# Nanobody substitutions against an OB domain-containing protein

Target, an OB domain-containing protein: MEHARPRFIRDMREGEKVSVVGLVVSKSETGYVILDDGTGQATVLVPSDDVLRSIRPGEPIRVIGSVIGEGEIRSYLVQPMKGLDMELYREYMKLREKLKREKDDNQT

Starting nanobody: EVQLVESGGGLVQTGDSLRLSCAASGSISNFYIMAWFRQAPGKQRELVARVIIDGTTYYADFAKVRFTISRDTAKQTVYLQMSSLRPEDTAVYYCAVPYRPREYWGQGTQVTVSS

Here is the predicted structure of the unmutated complex.
Amino acid sequence: MEHARPRFIRDMREGEKVSVVGLVVSKSETGYVILDDGTGQATVLVPSDDVLRSIRPGEPIRVIGSVIGEGEIRSYLVQPMKGLDMELYREYMKLREKLKREKDDNQT
Amino acid sequence: EVQLVESGGGLVQTGDSLRLSCAASGSISNFYIMAWFRQAPGKQRELVARVIIDGTTYYADFAKVRFTISRDTAKQTVYLQMSSLRPEDTAVYYCAVPYRPREYWGQGTQVTVSS
């Protein structure tokens, strides 16, 4: 079973299944949104029109998908993150990564 | 630069079928999504269908039964098979591909369905 890995946009790698949280900068008629998490921007492909219509610029969303190219994600799931403070989320993610490094170092 | 060229439109009667084609050419290859849109006179442009590179398809509600989108990735071509055409299907049909920061659109092909 493949699990989506929480990632900052700058850290995602082609071929990974990722979970990314960011603000919607814009969306296109043809099937993508631009997502910004403060570390970079990703092009998120949203082929389902029902899902695309539900996305609003300026709101935070979580995207679960596959990284298909540099800065590109093919989405499988889009979840609204209503009320999320992106600055606090970024601080949480930085702390989470620091604690994972300290845990890995202590288990060597 | 990407160019999209649609073909296959025309004047047909209610109940007829048509197959639209759109060939993509230029410096970019292997689009992840290719799509068909349509615009009837006096109306907003609307999605007909999208197909992604693995062949998975997505349809607008009006298209789910009567229309089939497909692609030939080797030829960089997307197709729209339209069946049981009705006068309300009369529109200019556009091929489109998403690309940041711009979207690429073809010139459109007219489909006219008479009673």

The target site spans strand residues such as Tyr32, Thr43, Leu45 and Arg74, loop residues including Glu29, Thr30 and Pro47, and helical Asp49. Numbering is sequential along each chain, not by an antibody scheme. Every structure and outcome here is computed, not measured. Each design adds substitutions to the incumbent, the best nanobody so far.

## Y58H

Binder Tyr58, in CDR2, rests on target Pro47 and Ser48 and hydrogen-bonds to Arg74. How does Y58H affect binding?

Prediction: Negative, strongly. No reliable pose emerges. Histidine's smaller, more polar ring may fit this surface poorly.

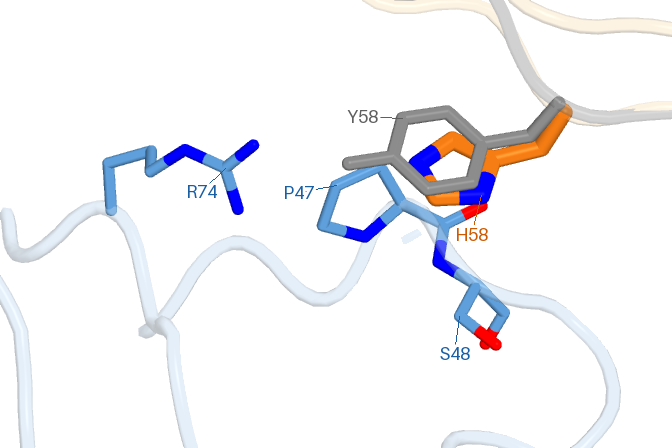
Y58H overlaid on the earlier pose near target Pro47, Ser48 and Arg74, with the old side chain gray, the new orange and target residues blue. Here and below, any dashes link polar atoms that lie close in one sampled model; a bond that most other predictions lack is treated as absent in the text.

## Y32F

Binder Tyr32, in CDR1, lies against target Leu45, Ile68 and Arg74. How does affinity change with Y32F?

Prediction: It falls sharply, and placement becomes uncertain. Only a hydroxyl is removed, and the contacts do not explain such a cost.

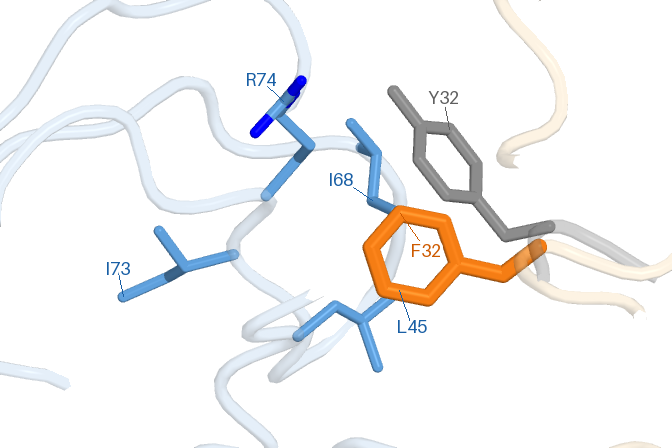
Y32F overlaid on the earlier pose near target Leu45, Ile68 and Arg74.

## I52L

Binder Ile52, in CDR2, touches target Pro47. Does I52L outperform the incumbent?

Prediction: Yes, and it becomes the incumbent. Leucine keeps that contact, while binder Arg50 loses a hydrogen bond to target Glu29's backbone. Leucine's different branching may suit the proline ring, though the contacts show no clear gain.

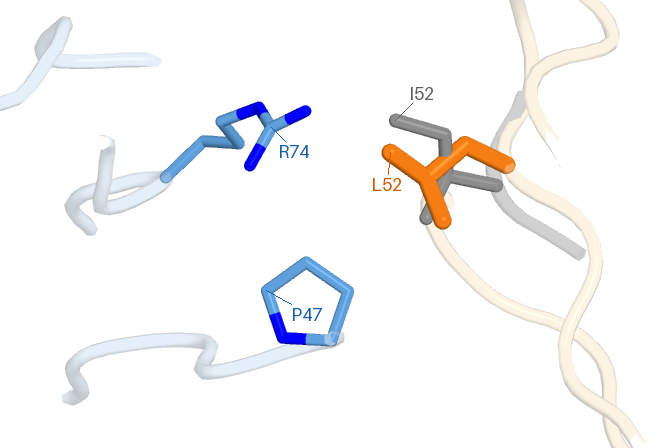
I52L beside target Pro47 and Arg74.

## R102K

Binder Arg102, in CDR3, has no persistent target contact. What is the effect of R102K?

Prediction: Neutral, so the incumbent stays. Lysine only grazes target Tyr32, and exchanging two largely unengaged positive side chains probably changes little.

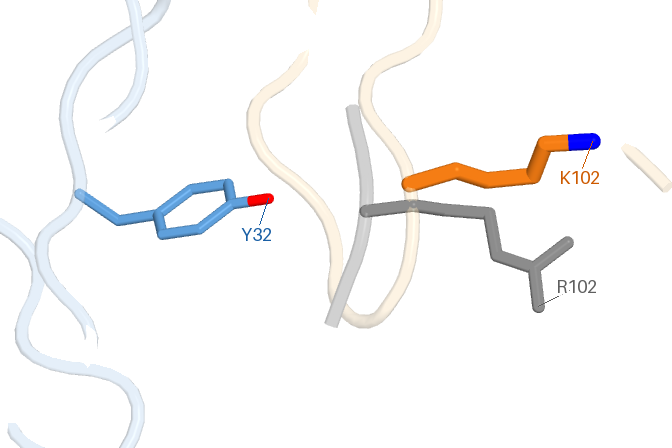
R102K beside target Tyr32.

## P98T

Binder Pro98, in CDR3, sits against target Thr30. What happens to affinity with P98T?

Prediction: It falls. Threonine hydrogen-bonds to target Thr30 and touches target Tyr32, but binder Tyr32 and Tyr58 lose contacts with target Arg74, the former turning to Glu72. The branched, polar side chain may shift the interface unfavorably.

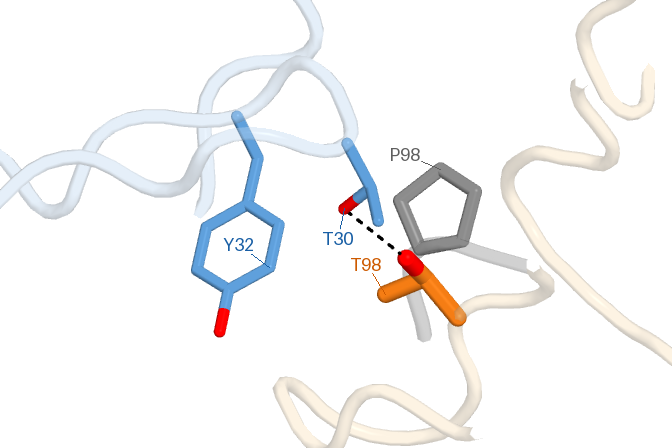
P98T beside target Thr30 and Tyr32.

## R100Q

Binder Arg100, in CDR3, leans on target Thr43. Does R100Q beat the incumbent?

Prediction: No, it underperforms, although glutamine keeps the contact and adds a hydrogen bond. Losing positive charge near target Glu70 and Glu72 might matter, but the contacts do not explain the decline.

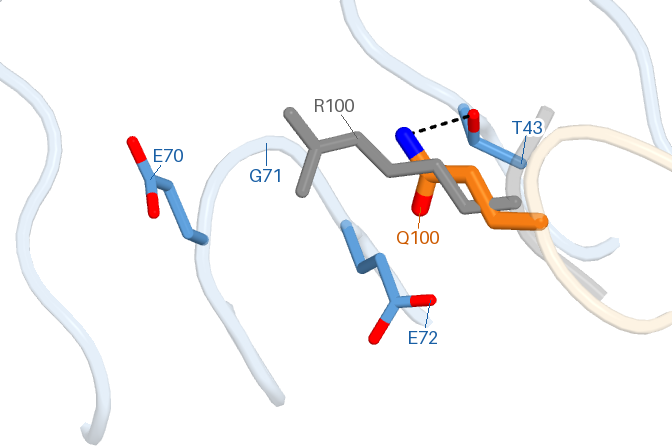
R100Q beside target Thr43, Glu70 and Glu72.

## Y32W

Binder Tyr32 meets target Leu45, Ile68 and Arg74. How does Y32W affect binding?

Prediction: Negatively. Tryptophan retains the two hydrophobic partners but loses Arg74, suggesting that the larger ring fits awkwardly.

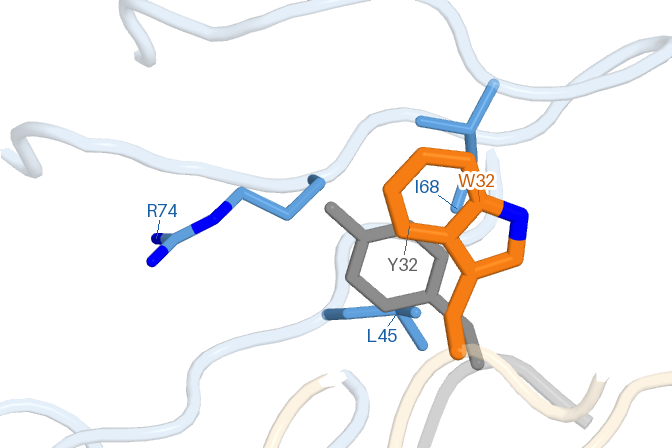
Y32W beside target Leu45, Ile68 and Arg74.

## P101R

Binder Pro101, in CDR3, only brushes target Tyr32. How does affinity respond to P101R?

Prediction: It rises, and P101R is carried forward. Arginine forms a backbone hydrogen bond with target Tyr32, touches Ile34 and hydrogen-bonds to Gln41 and Thr43. Proline lacks a backbone NH, so replacing it may help the loop pair with the target strand, whatever the side chain adds.

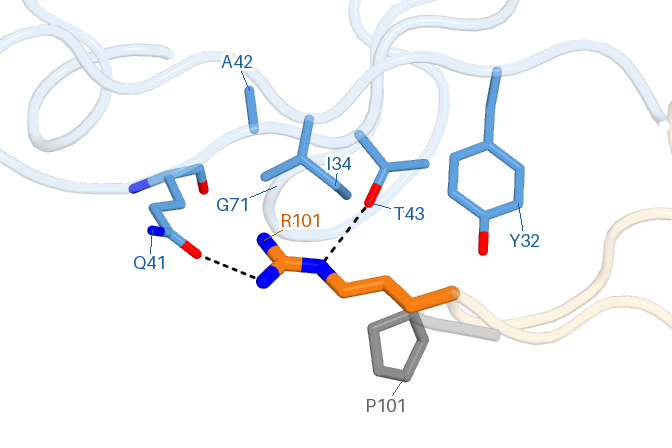
P101R beside target Tyr32, Ile34, Gln41 and Thr43.

## I33Y, A96N and E103Y

Binder Ile33, in CDR1, contacts target Leu45 and Pro47. In CDR3, Ala96 skims target Thr30, and Glu103 touches Ser28 and hydrogen-bonds to Glu29 and Thr30. Do I33Y, A96N and E103Y together outperform the incumbent?

Prediction: No, they do far worse, yielding no dependable pose. Three larger side chains may crowd the site, but none can be singled out.

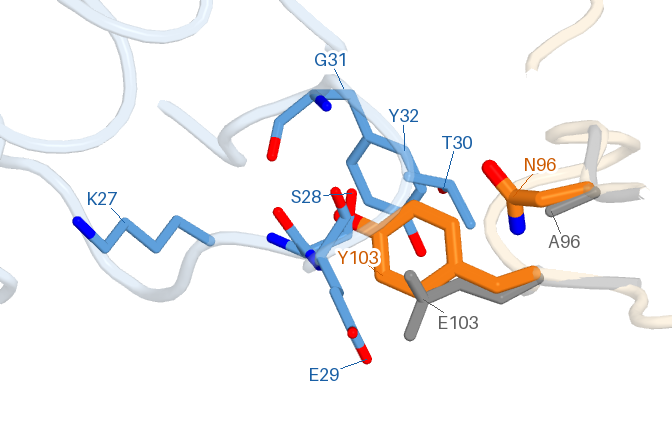
E103Y and A96N overlaid on the earlier pose near target Ser28, Glu29 and Thr30.

## Y32K, R50L and L52D

Binder Tyr32 covers target Leu45, Ile68 and Arg74, and binder Leu52 touches Pro47. Binder Arg50, in CDR2, forms a salt bridge with target Asp49 and hydrogen-bonds to the backbone of Glu29, Thr30 and Pro47. What is the effect of Y32K, R50L and L52D?

Prediction: Strongly negative, with no credible pose. Putting charges against hydrophobic residues and removing arginine's polar network could both contribute.

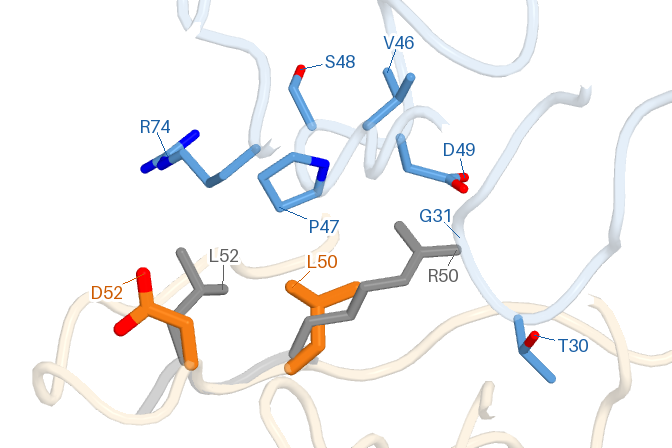
R50L and L52D overlaid on the earlier pose near target Thr30, Pro47 and Asp49.

## R50I

Binder Arg50 links target Asp49 with the backbone of Glu29, Thr30 and Pro47. How does affinity change with R50I alone?

Prediction: It drops steeply, and the complex cannot be modelled reliably. Isoleucine offers neither charge nor side-chain hydrogen bonds, which probably leaves those partners unsatisfied.

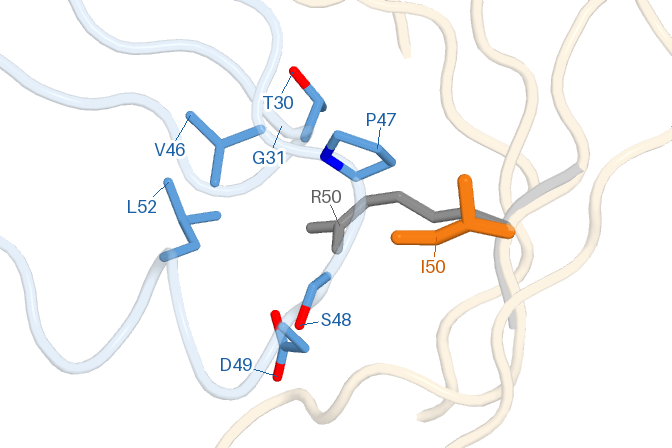
R50I overlaid on the earlier pose near target Thr30, Pro47 and Asp49.

## Y32L, P98A and R101D

Binder Tyr32 contacts target Leu45, Ile68 and Arg74; binder Pro98 contacts target Thr30 and Tyr32; binder Arg101 reaches target Tyr32, Ile34, Gln41 and Thr43. Do Y32L, P98A and R101D together beat the incumbent?

Prediction: Yes, and all three are kept. Leu32 touches target Leu45 and Glu72, Ala98 rests on target Tyr32, and Asp101 keeps only the backbone bond to that tyrosine. Binder Ile33 trades target Pro47 for Thr30, Gly31 and Tyr32, while binder Tyr58 loses its bond to Arg74. Smaller side chains may let the loops settle closer, though credit cannot be divided.

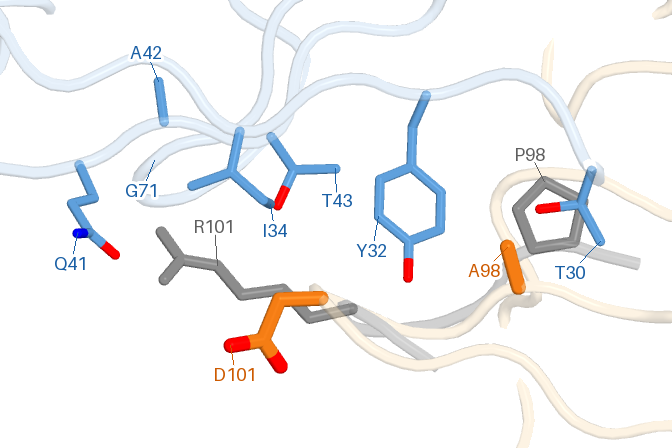
R101D and P98A beside target Thr30, Tyr32, Ile34 and Thr43.

## E103V

Binder Glu103 hydrogen-bonds to target Thr30's side chain and backbone while sitting near the like-charged Glu29. How does E103V affect binding?

Prediction: Very negatively. Valine touches target Thr30 and Tyr32 but makes neither bond. Those bonds appear to outweigh any repulsion.

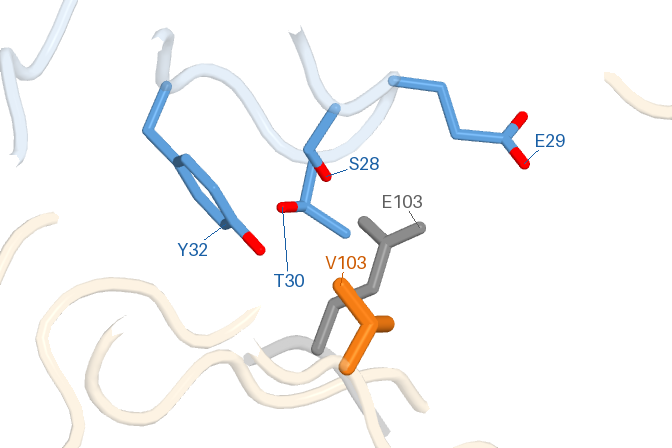
E103V beside target Glu29, Thr30 and Tyr32.

## R100T, D101S and R102L

Through backbone hydrogen bonds, binder Arg100 holds target Thr43, while Asp101 and Arg102 hold target Tyr32. What happens to affinity with R100T, D101S and R102L?

Prediction: It falls. Ser101 keeps its bond, but Thr100 and Leu102 make only glancing contact, and binder Glu103 loses its bond to target Thr30's backbone. The loop probably loosens, with no single substitution clearly responsible.

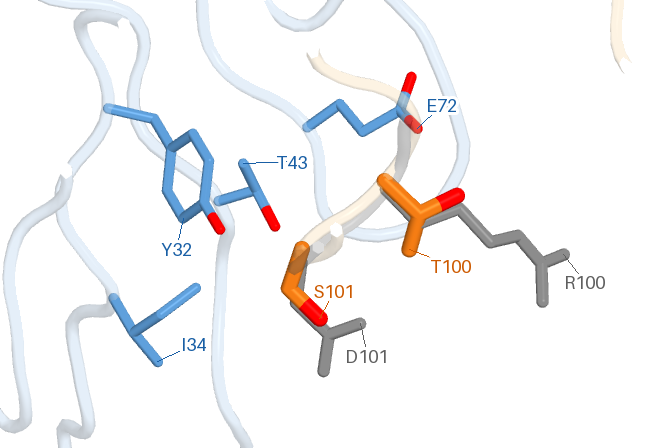
D101S and R100T beside target Tyr32, Ile34, Thr43 and Glu72.

## E103G

Binder Glu103 touches and hydrogen-bonds to target Thr30. Does E103G outperform the incumbent?

Prediction: No, it underperforms. Glycine gives up Thr30 but forms a backbone bond with target Tyr32, which may explain why it costs less than valine.

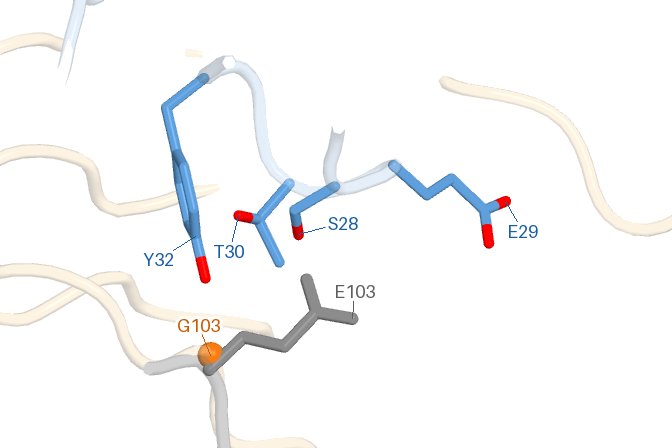
E103G beside target Glu29, Thr30 and Tyr32.

## R50S

Binder Arg50 now touches target Gly31 alongside its bonds to Glu29, Thr30, Pro47 and Asp49. What is the effect of R50S?

Prediction: Strongly negative. Serine makes no lasting contact, and binder Leu52 and Thr56 lose target Pro47 and Arg74, respectively. Polarity without reach or charge seems insufficient.

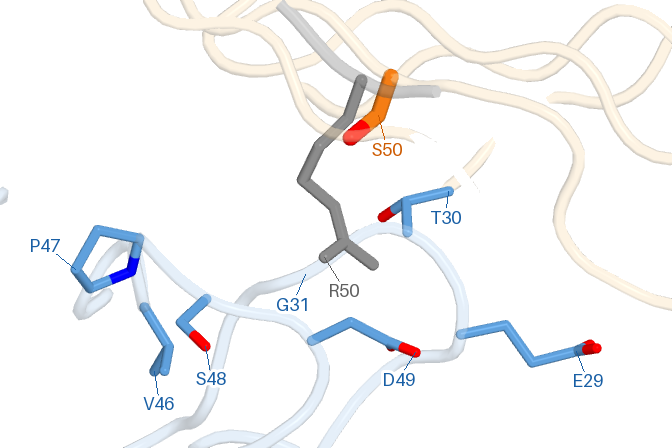
R50S beside target Glu29, Thr30, Pro47 and Asp49.

## R50Y, V97Y and R102Y

Binder Arg50 spans target Glu29 to Asp49. In CDR3, Val97 grazes target Thr30 and Arg102 makes a backbone bond with target Tyr32. How does affinity respond to R50Y, V97Y and R102Y?

Prediction: It plunges, leaving no trustworthy pose. Losing Arg50 could suffice, judging from its single substitutions, so the other tyrosines' effects remain unknown.

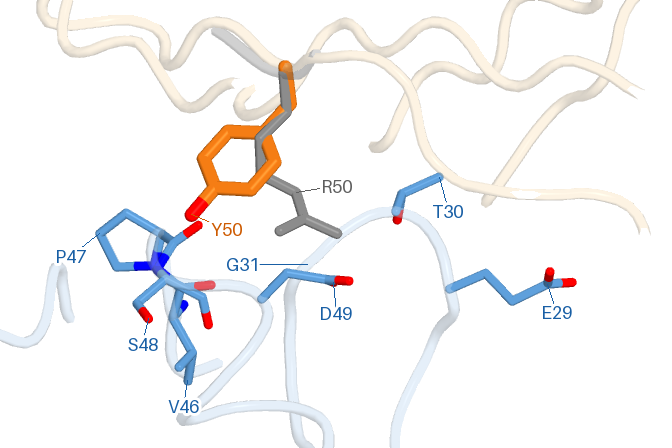
R50Y overlaid on the earlier pose near target Thr30, Pro47 and Asp49.

## Y58Q

Binder Tyr58 now lies along target Pro47, Ser48 and Asp49. Does Y58Q beat the incumbent?

Prediction: No, it is on par, and tyrosine stays. Glutamine touches target Ser48 and hydrogen-bonds to the backbone of Val46 and Pro47, perhaps offsetting the Pro47 contacts that binder Arg50 and Leu52 lose.

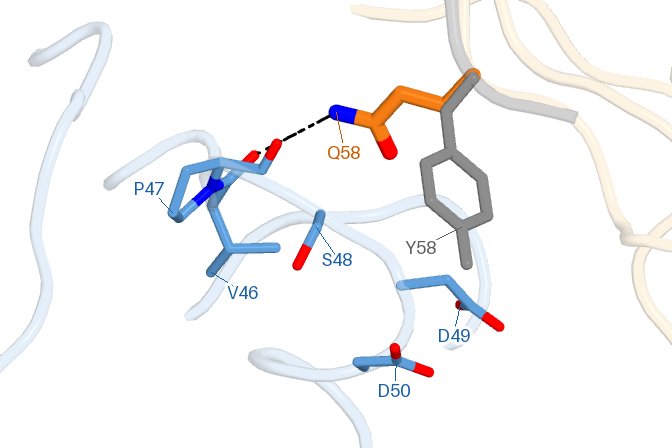
Y58Q beside target Val46, Pro47, Ser48 and Asp49.

## E103R

Binder Glu103 bonds to target Thr30, close to negatively charged Glu29. How does E103R affect binding?

Prediction: Very negatively, with no convincing pose. Arginine could in principle attract Glu29, but it probably cannot replace glutamate as a hydrogen-bond acceptor for Thr30.

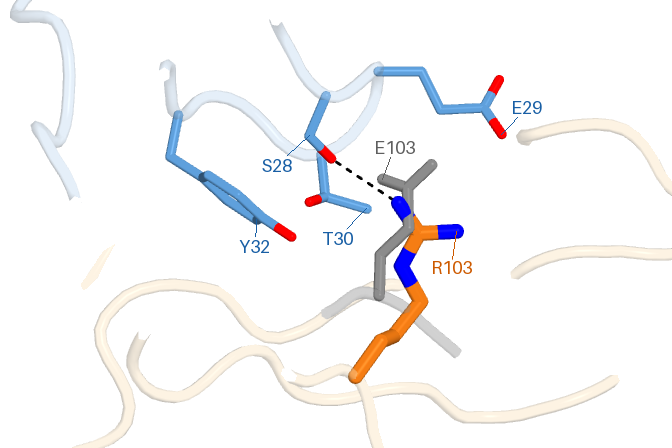
E103R overlaid on the earlier pose near target Ser28, Glu29 and Thr30.

## What the target wants

The best design carries Y32L, I52L, P98A and P101D. It has a confidently modelled interface and is predicted to bind far better than the start.

Final nanobody: EVQLVESGGGLVQTGDSLRLSCAASGSISNFLIMAWFRQAPGKQRELVARVLIDGTTYYADFAKVRFTISRDTAKQTVYLQMSSLRPEDTAVYYCAVAYRDREYWGQGTQVTVSS

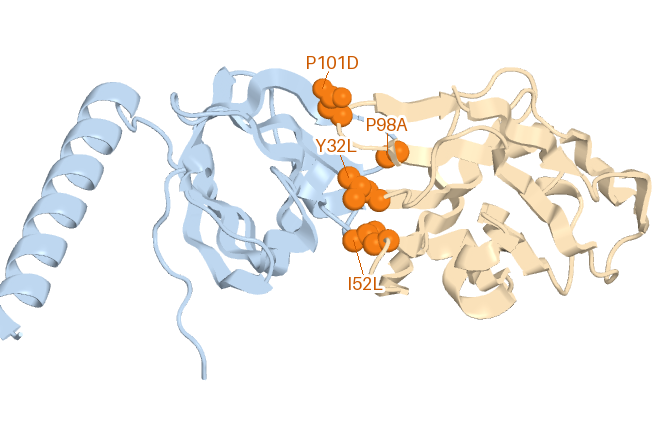
The final complex, with the target pale blue, the binder pale orange and side chains differing from the start as orange spheres.

The predictions favor two polar anchors on the binder: Arg50, joining target Asp49 to nearby backbone, and Glu103, bonding to target Thr30. Around them, they favor aliphatic binder Leu32, Ile33 and Leu52 against target Leu45, and a small Ala98 against target Tyr32, although positions 32 and 98 improve only in combination. Binder residues 100 to 102 hold target Thr43 and Tyr32 through backbone bonds, with arginine preferred at 100 and proline best avoided at 101. Binder position 58 accepts tyrosine or glutamine.

Untested alone but present in the final model, binder Arg45 and Asp54 form salt bridges with target Glu29 and Arg74, and framework Phe37, Leu47 and Trp105 add packing.

The predictions argue against replacing either anchor, against histidine at binder position 58, phenylalanine or tryptophan at 32 and threonine at 98, and against assuming that an extra hydrogen bond or a removed like charge must help.